# Antibody side chains at the YtxJ surface

The site on YtxJ, a bacillithiol system redox-active protein from Bacillales, mixes aromatic and aliphatic side chains with acids, lysines and exposed backbone. An antibody has to cover the nonpolar surface while supplying partners for the polar groups it takes out of water. All structures and binding effects described here are computed, and none is measured.

Target sequence: MGGKRVKKIAEQKQLFDAIEENGEILLFKNSTTCPISSNAFDEFKAFATEHPEVPVYYLNVQEARPLSEYVATYWDVKHESPQALLLTASEAKWHTSHSDITEQTLEKTIL

Starting Fv: VH: EVQLVQSGAEVKKPGASVKVSCKASGYTFTSGRIHWVRQAPGQGLEWIGGINRSDGSAKYRQKFQGRVTMTADTSTSTVYMELSSLRSEDTAVYYCARFGWSLQKKFSSTDRNVWGQGTLVTVSS VL: DVQVTQSPSSLSASVGDRVTITCRSSQSLLDYGPATVLSWYLHKPGKAPQLLIYEVSNRASGVPDRFSGSGSGTDFTLTISSLQPEDFATYYCMQKFGHLYTFGQGTKVEIK

Computed backbone of the complex, before any changes:
């Protein structure tokens, strides 16, 4: 728990509440069975620790397939896992996936 | 400053194609969608479609499906809209735009609502 | 496809008047996404459109507080509480439904 600021979501209401509260969020789609996703998730968590002002959330695809599909459909972004998305109520401002998810990439793009 | 700068006016004959460019500056080119909107003389604003710069995917209003193609060139930070099989009804000012409007919170990483200056396309016999 | 209808198509008003413009969607925007993506734009001849209101009721940066937005579901309203000479323009609502964006047909506001 310490220093980690990444909140897990699994349901559409949780996603809506997050965006309503913050205006803009960084969402990570995690695969619980994929080594590439595990590495990317470590990078994402390191970013979250270093930048506590960024509202960060994640979902586990295996636990939240309906939410994962909703994200792809509503924001019109091809599903990937792992995937990081910068979301507002209307648009995905940015997204990236797989090995491109690094602390440096997140910092360059978001900050 | 965030800017979208469009290519100059075009005059075309019916049946031809036109390709309008929209060059972005002052922000990360990979953020968000670039949208295309037109206004024909005496008419309102009409959304044509938009392209996601991150993956090159585009979506179009059904009316334009099959006649419009949107592309992006990241090396030049430029988006293009090509409209084919032109008719006189396609005479309009064409705008590219960003529809971003995030609040001014501490975390606001991308641009706001931004429009290009418009490109007049005239289709005449 | 979602249809968006504005009313009135045009109006004339005096400086200081309260002006109300309505926008009706053929489909409800309630609970479709994290927020209702309904915006209001000001458009003057020779200029690109300018955002006034986003997500129903939020003023864009630099927009005077005489402009306000309200509504839900299918019915939305832009109000100008005290019309100023610079408010002569055509006003458009725009909404997002799925990946589609749709503008209303516009409302021309003329100042007498």
């Amino acid at each position: 728990m310490g220093g980690k600021r990444v909140k897990k979501i699994a349901e559409q209401k949780q996603l809506f509440d997050a965006i309503e509260e913050n205006g803009e969020i960084l969402l990570f789609k995690n695969s619980t069975t994929c080594p590439i996703s595990s590495n990317a998730f470590d990078e994402f968590k390191a970013f979250a620790t270093e930048h506590p002002e960024v509202p960060v959330y994640y979902l586990n695809v295996q636990e939240a397939r309906p939410l994962s599909e909703y994200v792809a459909t509503y924001w019109d972004v091809k599903h990937e896992s792992p995937q990081a998305l910068l979301l507002t109520a209307s648009e995905a401002k940015w997204h990236t996936s797989h090995s491109d998810i690094t602390e440096q990439t997140l910092e360059k793009t978001i900050l | 400053e965030v800017q979208l700068v469009q290519s100059g006016a075009e005059v075309k004959k019916p049946g031809a194609s036109v390709k309008v460019s929209c060059k972005a500056s002052g922000y990360t080119f990979t953020s968000g969608r670039i949208h295309w909107v037109r206004q024909a003389p005496g008419q309102g604003l009409e959304w044509i479609g938009g392209i996601n710069r991150s993956d090159g995917s585009a979506k179009y209003r059904q009316k334009f499906q099959g006649r419009v193609t949107m592309t992006a060139d990241t090396s030049t930070s430029t988006v293009y809209m090509e409209l084919s099989s032109l008719r006189s009804e396609d005479t309009a000012v064409y705008y590219c735009a960003r529809f971003g409007w995030s609040l001014q919170k501490k975390f606001s990483s991308t641009d706001r609502n931004v429009w290009g200056q418009g490109t007049l396309v005239t289709v005449s016999s | 496809d979602v249809q968006v209808t504005q009313s009135p198509s045009s109006l004339s008003a005096s400086v200081g008047d309260r002006v109300t413009i309505t926008c009706r969607s053929s489909q409800s925007l309630l609970d479709y996404g994290p927020a209702t993506v309904l915006s209001w734009y000001l458009h003057k001849p020779g200029k690109a459109p300018q955002l006034l209101i986003y997500e129903v009721s939020n003023r864009a940066s630099g927009v005077p507080d005489r402009f306000s937005g309200s509504g839900s579901g299918t019915d939305f309203t832009l109000t100008i509480s005290s019309l100023q000479p610079e408010d002569f323009a055509t006003y458009y609502c725009m909404q997002k439904f799925g990946h589609l964006y749709t503008f209303g047909q516009g409302t021309k506001v003329e100042i007498k």

Numbering runs sequentially along each chain and follows no antibody scheme. Each candidate is compared with the parent sequence, meaning the best design so far.

## Heavy K106R and light Y32F

The candidate with heavy K106R and light Y32F underperforms in silico. In the parent, heavy K106 grazes target E53, while light Y32 rests against target Y74 and hydrogen-bonds through its backbone to target Y70. Both mutations are conservative, yet the complex cannot be modelled reliably, and the cause is unresolved. Neither is kept.

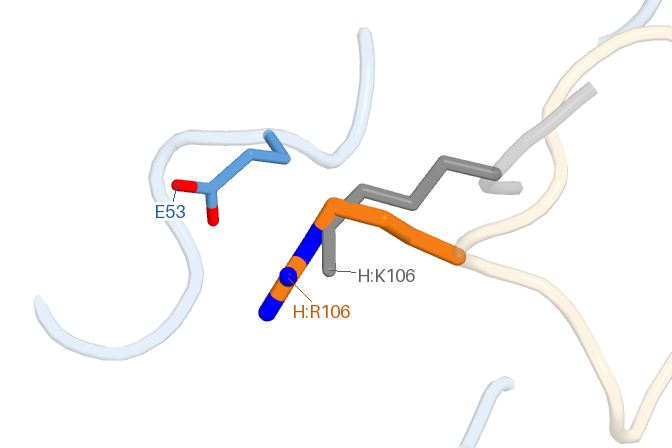
Heavy K106R near target E53, with the old side chain gray, the new one orange and the target blue. Here and below, any dashes link polar atoms that lie close in one sampled model; a bond that most other predictions lack is treated as absent in the text.

## Heavy S109L

Heavy S109L is predicted to be neutral. The CDR-H3 serine lightly touches target E24, L86 and I110, and leucine makes no lasting contact. The added hydrocarbon apparently finds nothing to bury against, and the parent sequence stands.

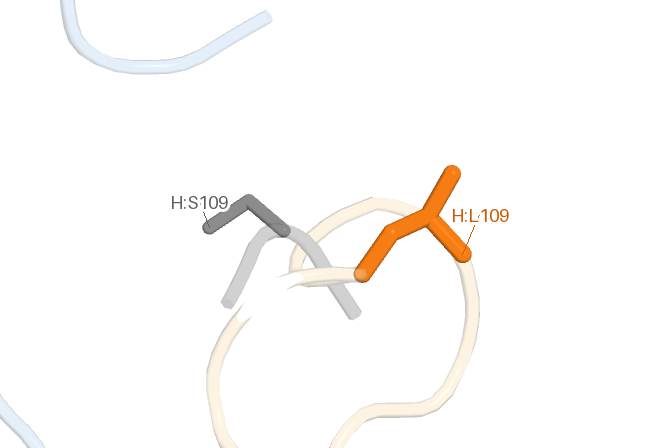
Heavy S109L, with the old binder laid onto the new pose and no target residue close enough to draw.

## Heavy G32M and light G33D

Together, heavy G32M and light G33D are predicted to be strongly deleterious. Heavy G32 shares a backbone-to-backbone hydrogen bond with target K93, and light G33 skims target F16, Y70 and Y74. The candidate has no dependable placement and is dropped. Either glycine may supply clearance or a backbone shape that larger residues disturb.

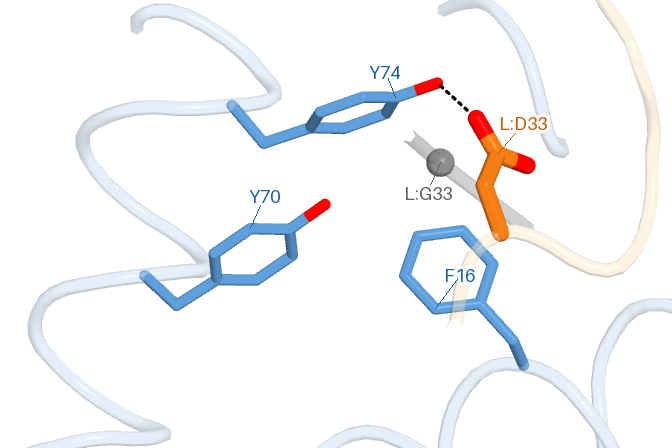
Light G33D with target F16, Y70 and Y74.

## Heavy S102A and light E55R

With heavy S102A and light E55R, the modelled interface deteriorates sharply. Heavy S102 has no stable target contact, and light E55 only brushes target A89. These sparse contacts do not explain the loss, and the new geometry is uncertain. The pair is discarded.

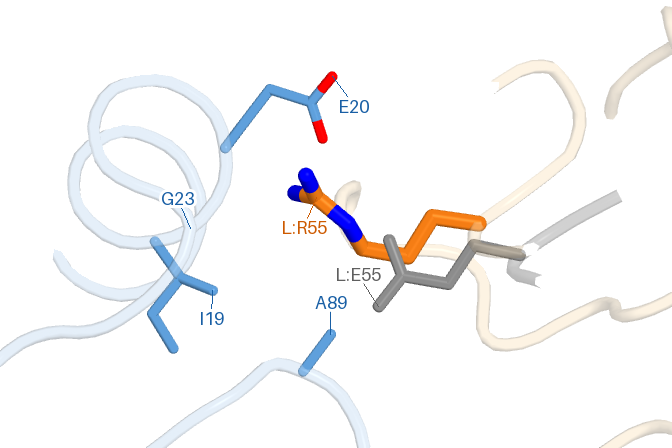
Light E55R with target I19, E20, G23 and A89.

## Light D31K

Light D31K is predicted to be damaging and is not retained. Neither side chain contacts the target steadily, but heavy H35 and light Y101 lose their hydrogen bonds to target E91. The charge reversal in CDR-L1 may act indirectly, though those lost bonds need not be the cause.

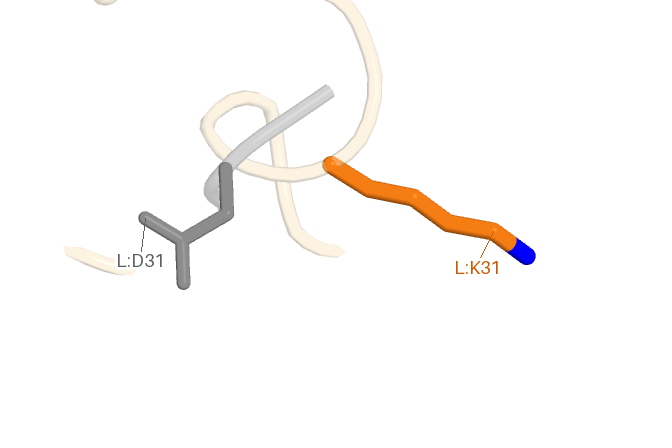
Light D31K, with no target residue near enough to draw.

## Light Y101F

Light Y101F underperforms by a wide margin in silico. The CDR-L3 tyrosine hydrogen-bonds to target E91, whereas phenylalanine lacks the hydroxyl and yields no trustworthy complex. A polar ring tip plausibly suits the surroundings of this carboxylate better, and tyrosine stays.

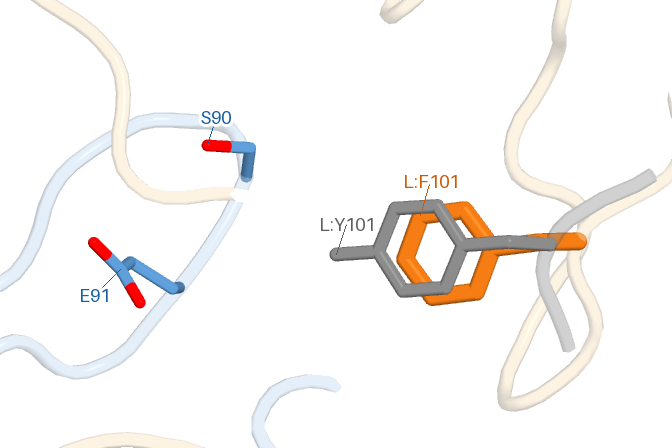
Light Y101F beside target S90 and E91.

## Light Y32F and light P34N

Combining light Y32F with light P34N is predicted to be severely damaging. Light Y32 contacts target Y70 and Y74, and light P34 nestles among target F16, I19, Y74, W75 and A89. A polar amide seems ill suited to that hydrophobic patch, but the candidate's placement is uncertain and the two effects cannot be separated. Both mutations are dropped.

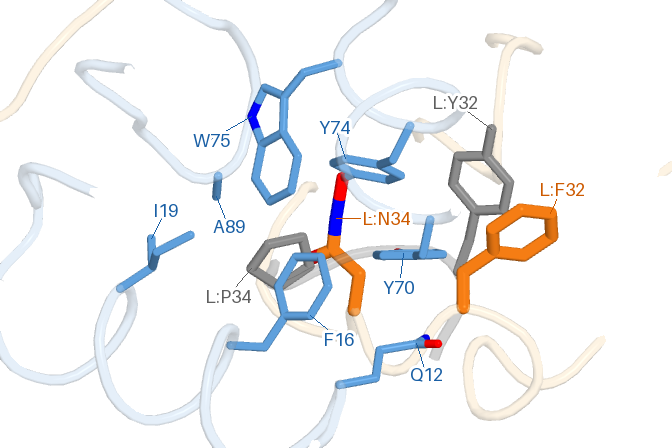
Light P34N and Y32F with target Q12, F16, I19, Y70, Y74, W75 and A89.

## Heavy F107Y and light G33R

Heavy F107Y with light G33R greatly underperforms in silico. Heavy F107 lies against target E24, V54, P55, L86 and I110, a largely nonpolar patch where a hydroxyl could be costly to bury. Arginine might also crowd the target aromatics that light G33 skims. No reliable model distinguishes these possibilities, and the parent is unchanged.

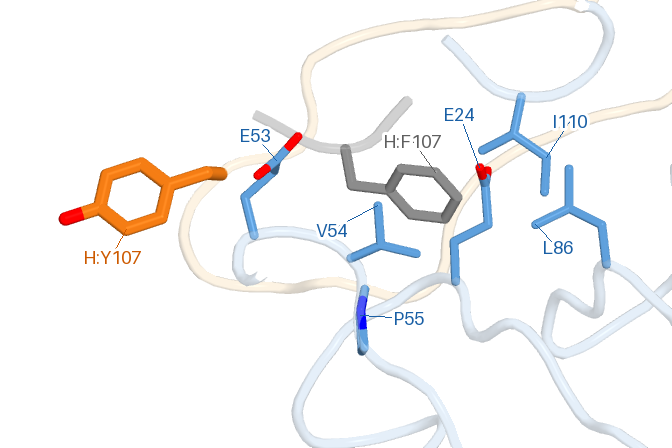
Heavy F107Y, laid onto the earlier design's pose, with target E24, E53, V54, P55, L86 and I110.

## Light V37T

The modelled interface deteriorates markedly with light V37T. Valine sits against target S90, and threonine, although similar in size, leaves the complex poorly defined. Exchanging a methyl for a hydroxyl may weaken packing or disturb CDR-L1. Valine is retained.

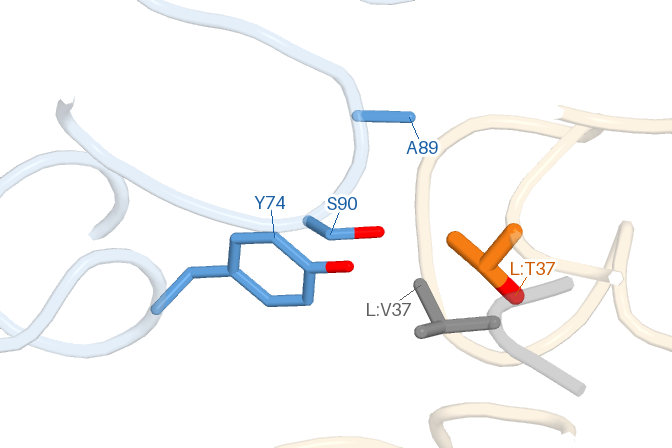
Light V37T with target Y74, A89 and S90.

## Heavy S108H and light G33Q

Heavy S108H plus light G33Q is predicted to be highly deleterious and is set aside. The serine grazes target E24 and the glycine skims target F16, Y70 and Y74, while their replacements cannot be placed with confidence. Acidic, basic and neutral residues at light 33 all accompany large losses. This suggests limited room, although each comes with a second mutation.

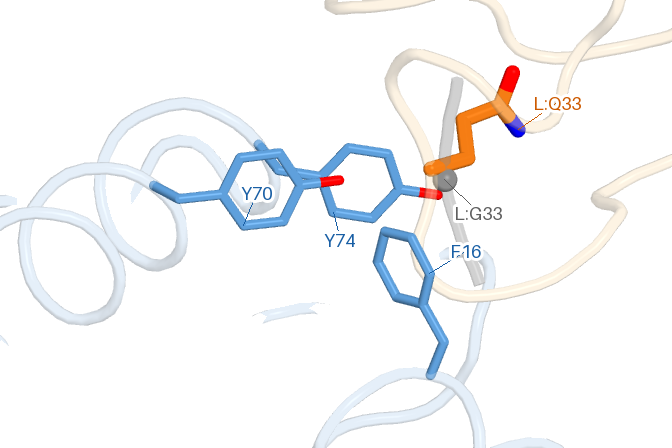
Light G33Q with target F16, Y70 and Y74.

## Heavy F107R and light P34G

The pairing of heavy F107R and light P34G underperforms severely in silico and is not kept. Both original rings cover hydrophobic target patches. Arginine brings charge to one position and glycine strips carbon from the other, so either could account for the failure to find a well-defined complex.

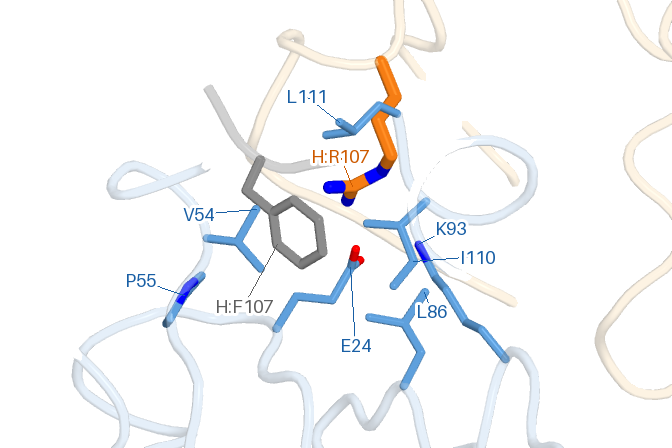
Heavy F107R, laid onto the earlier design's pose, with target E24, V54, P55, L86, K93, I110 and L111.

## Light P34G

Light P34G alone is predicted to be very damaging. Proline fits against target F16, I19, Y74, W75 and A89, whereas glycine gives no credible docking. Proline probably contributes both nonpolar surface and loop rigidity, and it stays. Because this mutation suffices for a large loss, the preceding pair says little about heavy F107R.

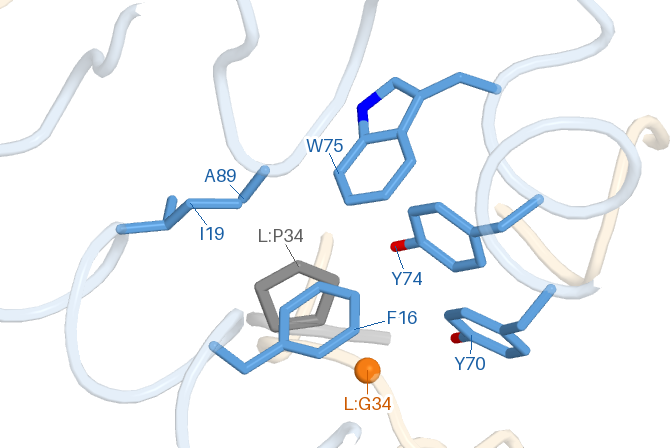
Light P34G with target F16, I19, Y70, Y74, W75 and A89.

## Heavy L103H

Heavy L103H outperforms the parent sequence in silico and is carried forward. Leucine has no persistent target contact, while histidine settles against target G23, where a flat, polar ring may suit the exposed backbone. Heavy S54 loses its packing with target H95, and heavy H35 and light Y101 lose their hydrogen bonds to target E91, so those bonds appear dispensable in this setting.

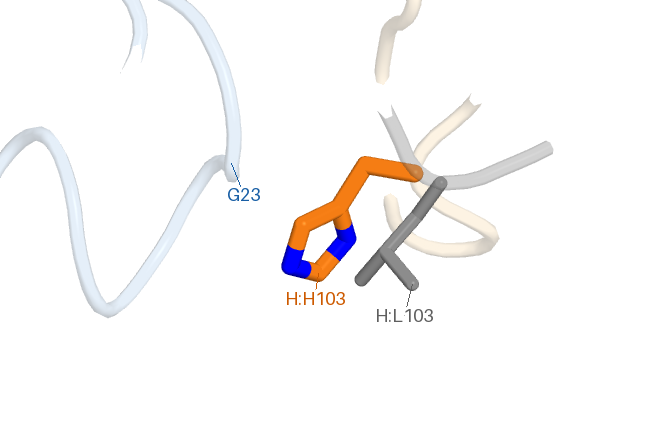
Heavy L103H beside target G23.

## Light Y32D and light H99T

The modelled interface improves with light Y32D and light H99T, and both enter the parent sequence. Light Y32 by now only brushes target Y74, and aspartate touches target Y70 and Y74 just as lightly. Threonine preserves histidine's packing against target D76.

Elsewhere, heavy R33 gains a hydrogen bond to the backbone of target D76, and heavy K59 packs against that residue. Heavy H35 regains its bond to target E91 as heavy R98 loses a salt bridge to it. The benefit may come from this reseating, and neither mutation can be credited alone.

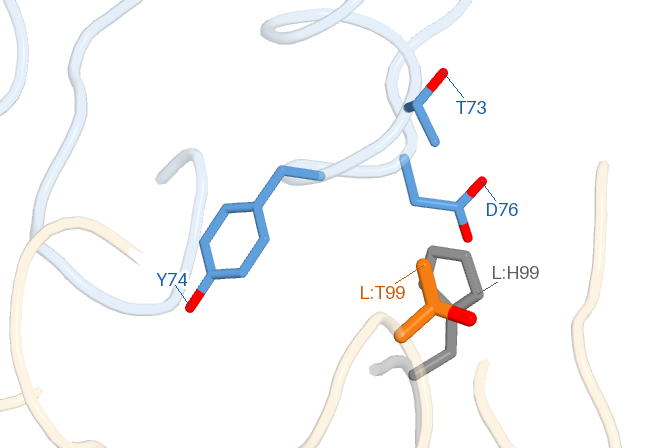
Light H99T with target T73, Y74 and D76.

## Heavy D55E

Heavy D55E is predicted to be advantageous and joins the parent sequence. The CDR-H2 aspartate hardly reaches target K78. Glutamate lies along target V77, K78 and H95 and hydrogen-bonds to the backbone of target K78, so the extra methylene seems to supply useful reach.

Heavy W101 also gains a backbone hydrogen bond to target K93, heavy K105 bonds to the backbone of target E20, and heavy K106 forms a salt bridge with target E21. Heavy F99 loses its packing against target E91.

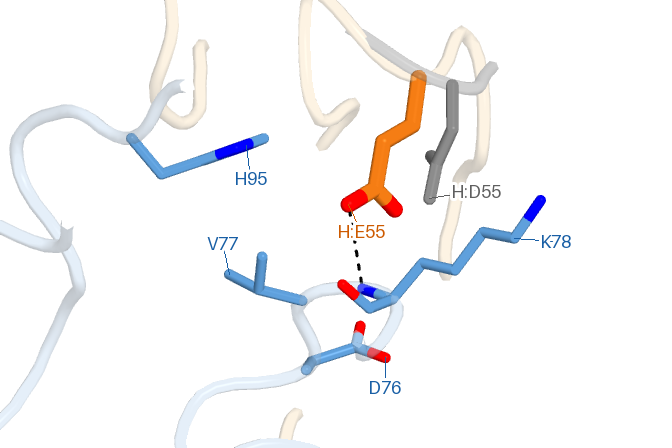
Heavy D55E with target D76, V77, K78 and H95.

## Heavy K59L

With heavy K59L, the modelled interface deteriorates steeply, so lysine stays. Leucine still rests against target D76 but cannot form lysine's salt bridge, which suggests that charge matters here beyond packing. Also lost are heavy F29 packing with target K93 and the hydrogen bonds from heavy N52 to target H95 and from heavy K105 to the target E20 backbone.

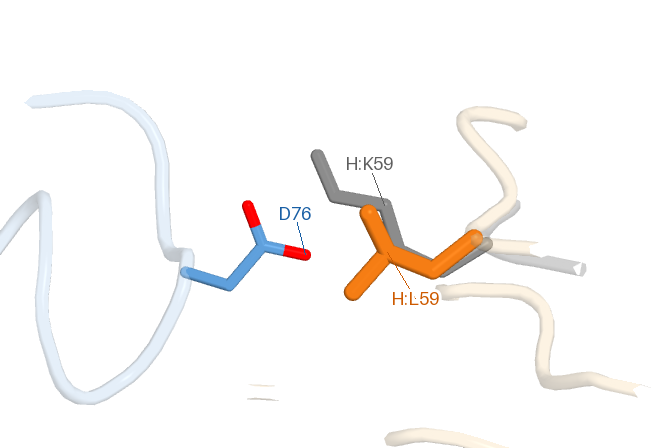
Heavy K59L beside target D76.

## Heavy F29D and heavy F99R

Heavy F29D with heavy F99R is predicted to be strongly deleterious, and neither is adopted. Heavy F29 covers target L86, K93, W94 and T109, whereas aspartate holds no steady contact. Heavy F99 only grazes target E91, while arginine packs against it and hydrogen-bonds to target T88 and S90.

Among other shifts, heavy R33 loses its packing and hydrogen bond at target D76, and heavy N52 trades target H95 for the target D76 backbone. Lost aromatic burial may outweigh the new contacts, but neither mutation is tested alone.

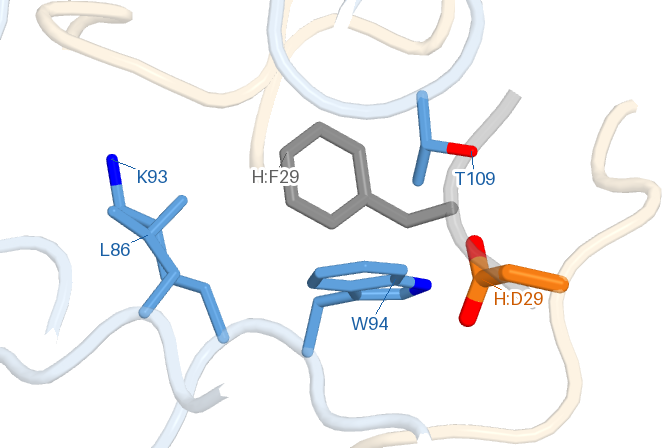
Heavy F29D with target L86, K93, W94 and T109.

## What the predictions favor

The best design carries heavy D55E and L103H with light Y32D and H99T. It far outperforms the start in silico, and its interface is predicted with confidence.

Final Fv: VH: EVQLVQSGAEVKKPGASVKVSCKASGYTFTSGRIHWVRQAPGQGLEWIGGINRSEGSAKYRQKFQGRVTMTADTSTSTVYMELSSLRSEDTAVYYCARFGWSHQKKFSSTDRNVWGQGTLVTVSS VL: DVQVTQSPSSLSASVGDRVTITCRSSQSLLDDGPATVLSWYLHKPGKAPQLLIYEVSNRASGVPDRFSGSGSGTDFTLTISSLQPEDFATYYCMQKFGTLYTFGQGTKVEIK

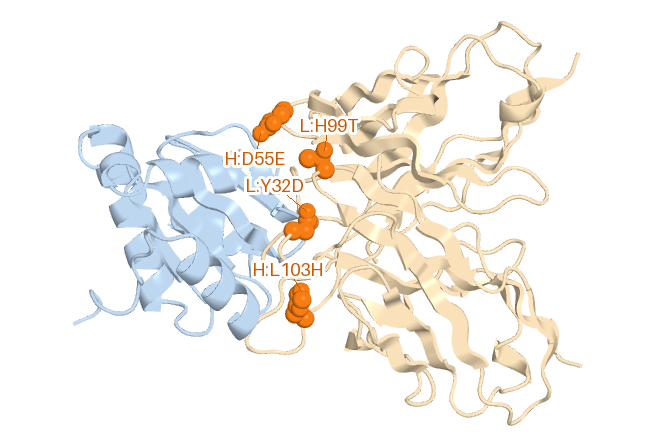
The whole final complex, with the target pale blue, the binder pale orange and side chains that differ from the start as orange spheres.

The predictions favor nonpolar packing from proline at light 34, on the target patch around F16, Y74 and W75, and from valine at light 37, against target S90. Phenylalanines at heavy 29 and 107 cover further hydrophobic surface, and glycine appears to suit light 33, though the evidence for these three comes from paired mutations.

The target's acids are best served in the models by complementary partners: a positive charge at heavy 59 for target D76, and a tyrosine hydroxyl at light 101 near target E91. Glutamate at heavy 55 has the length to reach the target K78 backbone, and histidine at heavy 103 fits against target G23. Light D32 and T99 are favored as a pair.

For predicted binding, the changes to avoid are making the packing residues polar, removing the light-chain proline ring or tyrosine hydroxyl at these contacts, neutralizing heavy K59 and reversing the charge of light D31.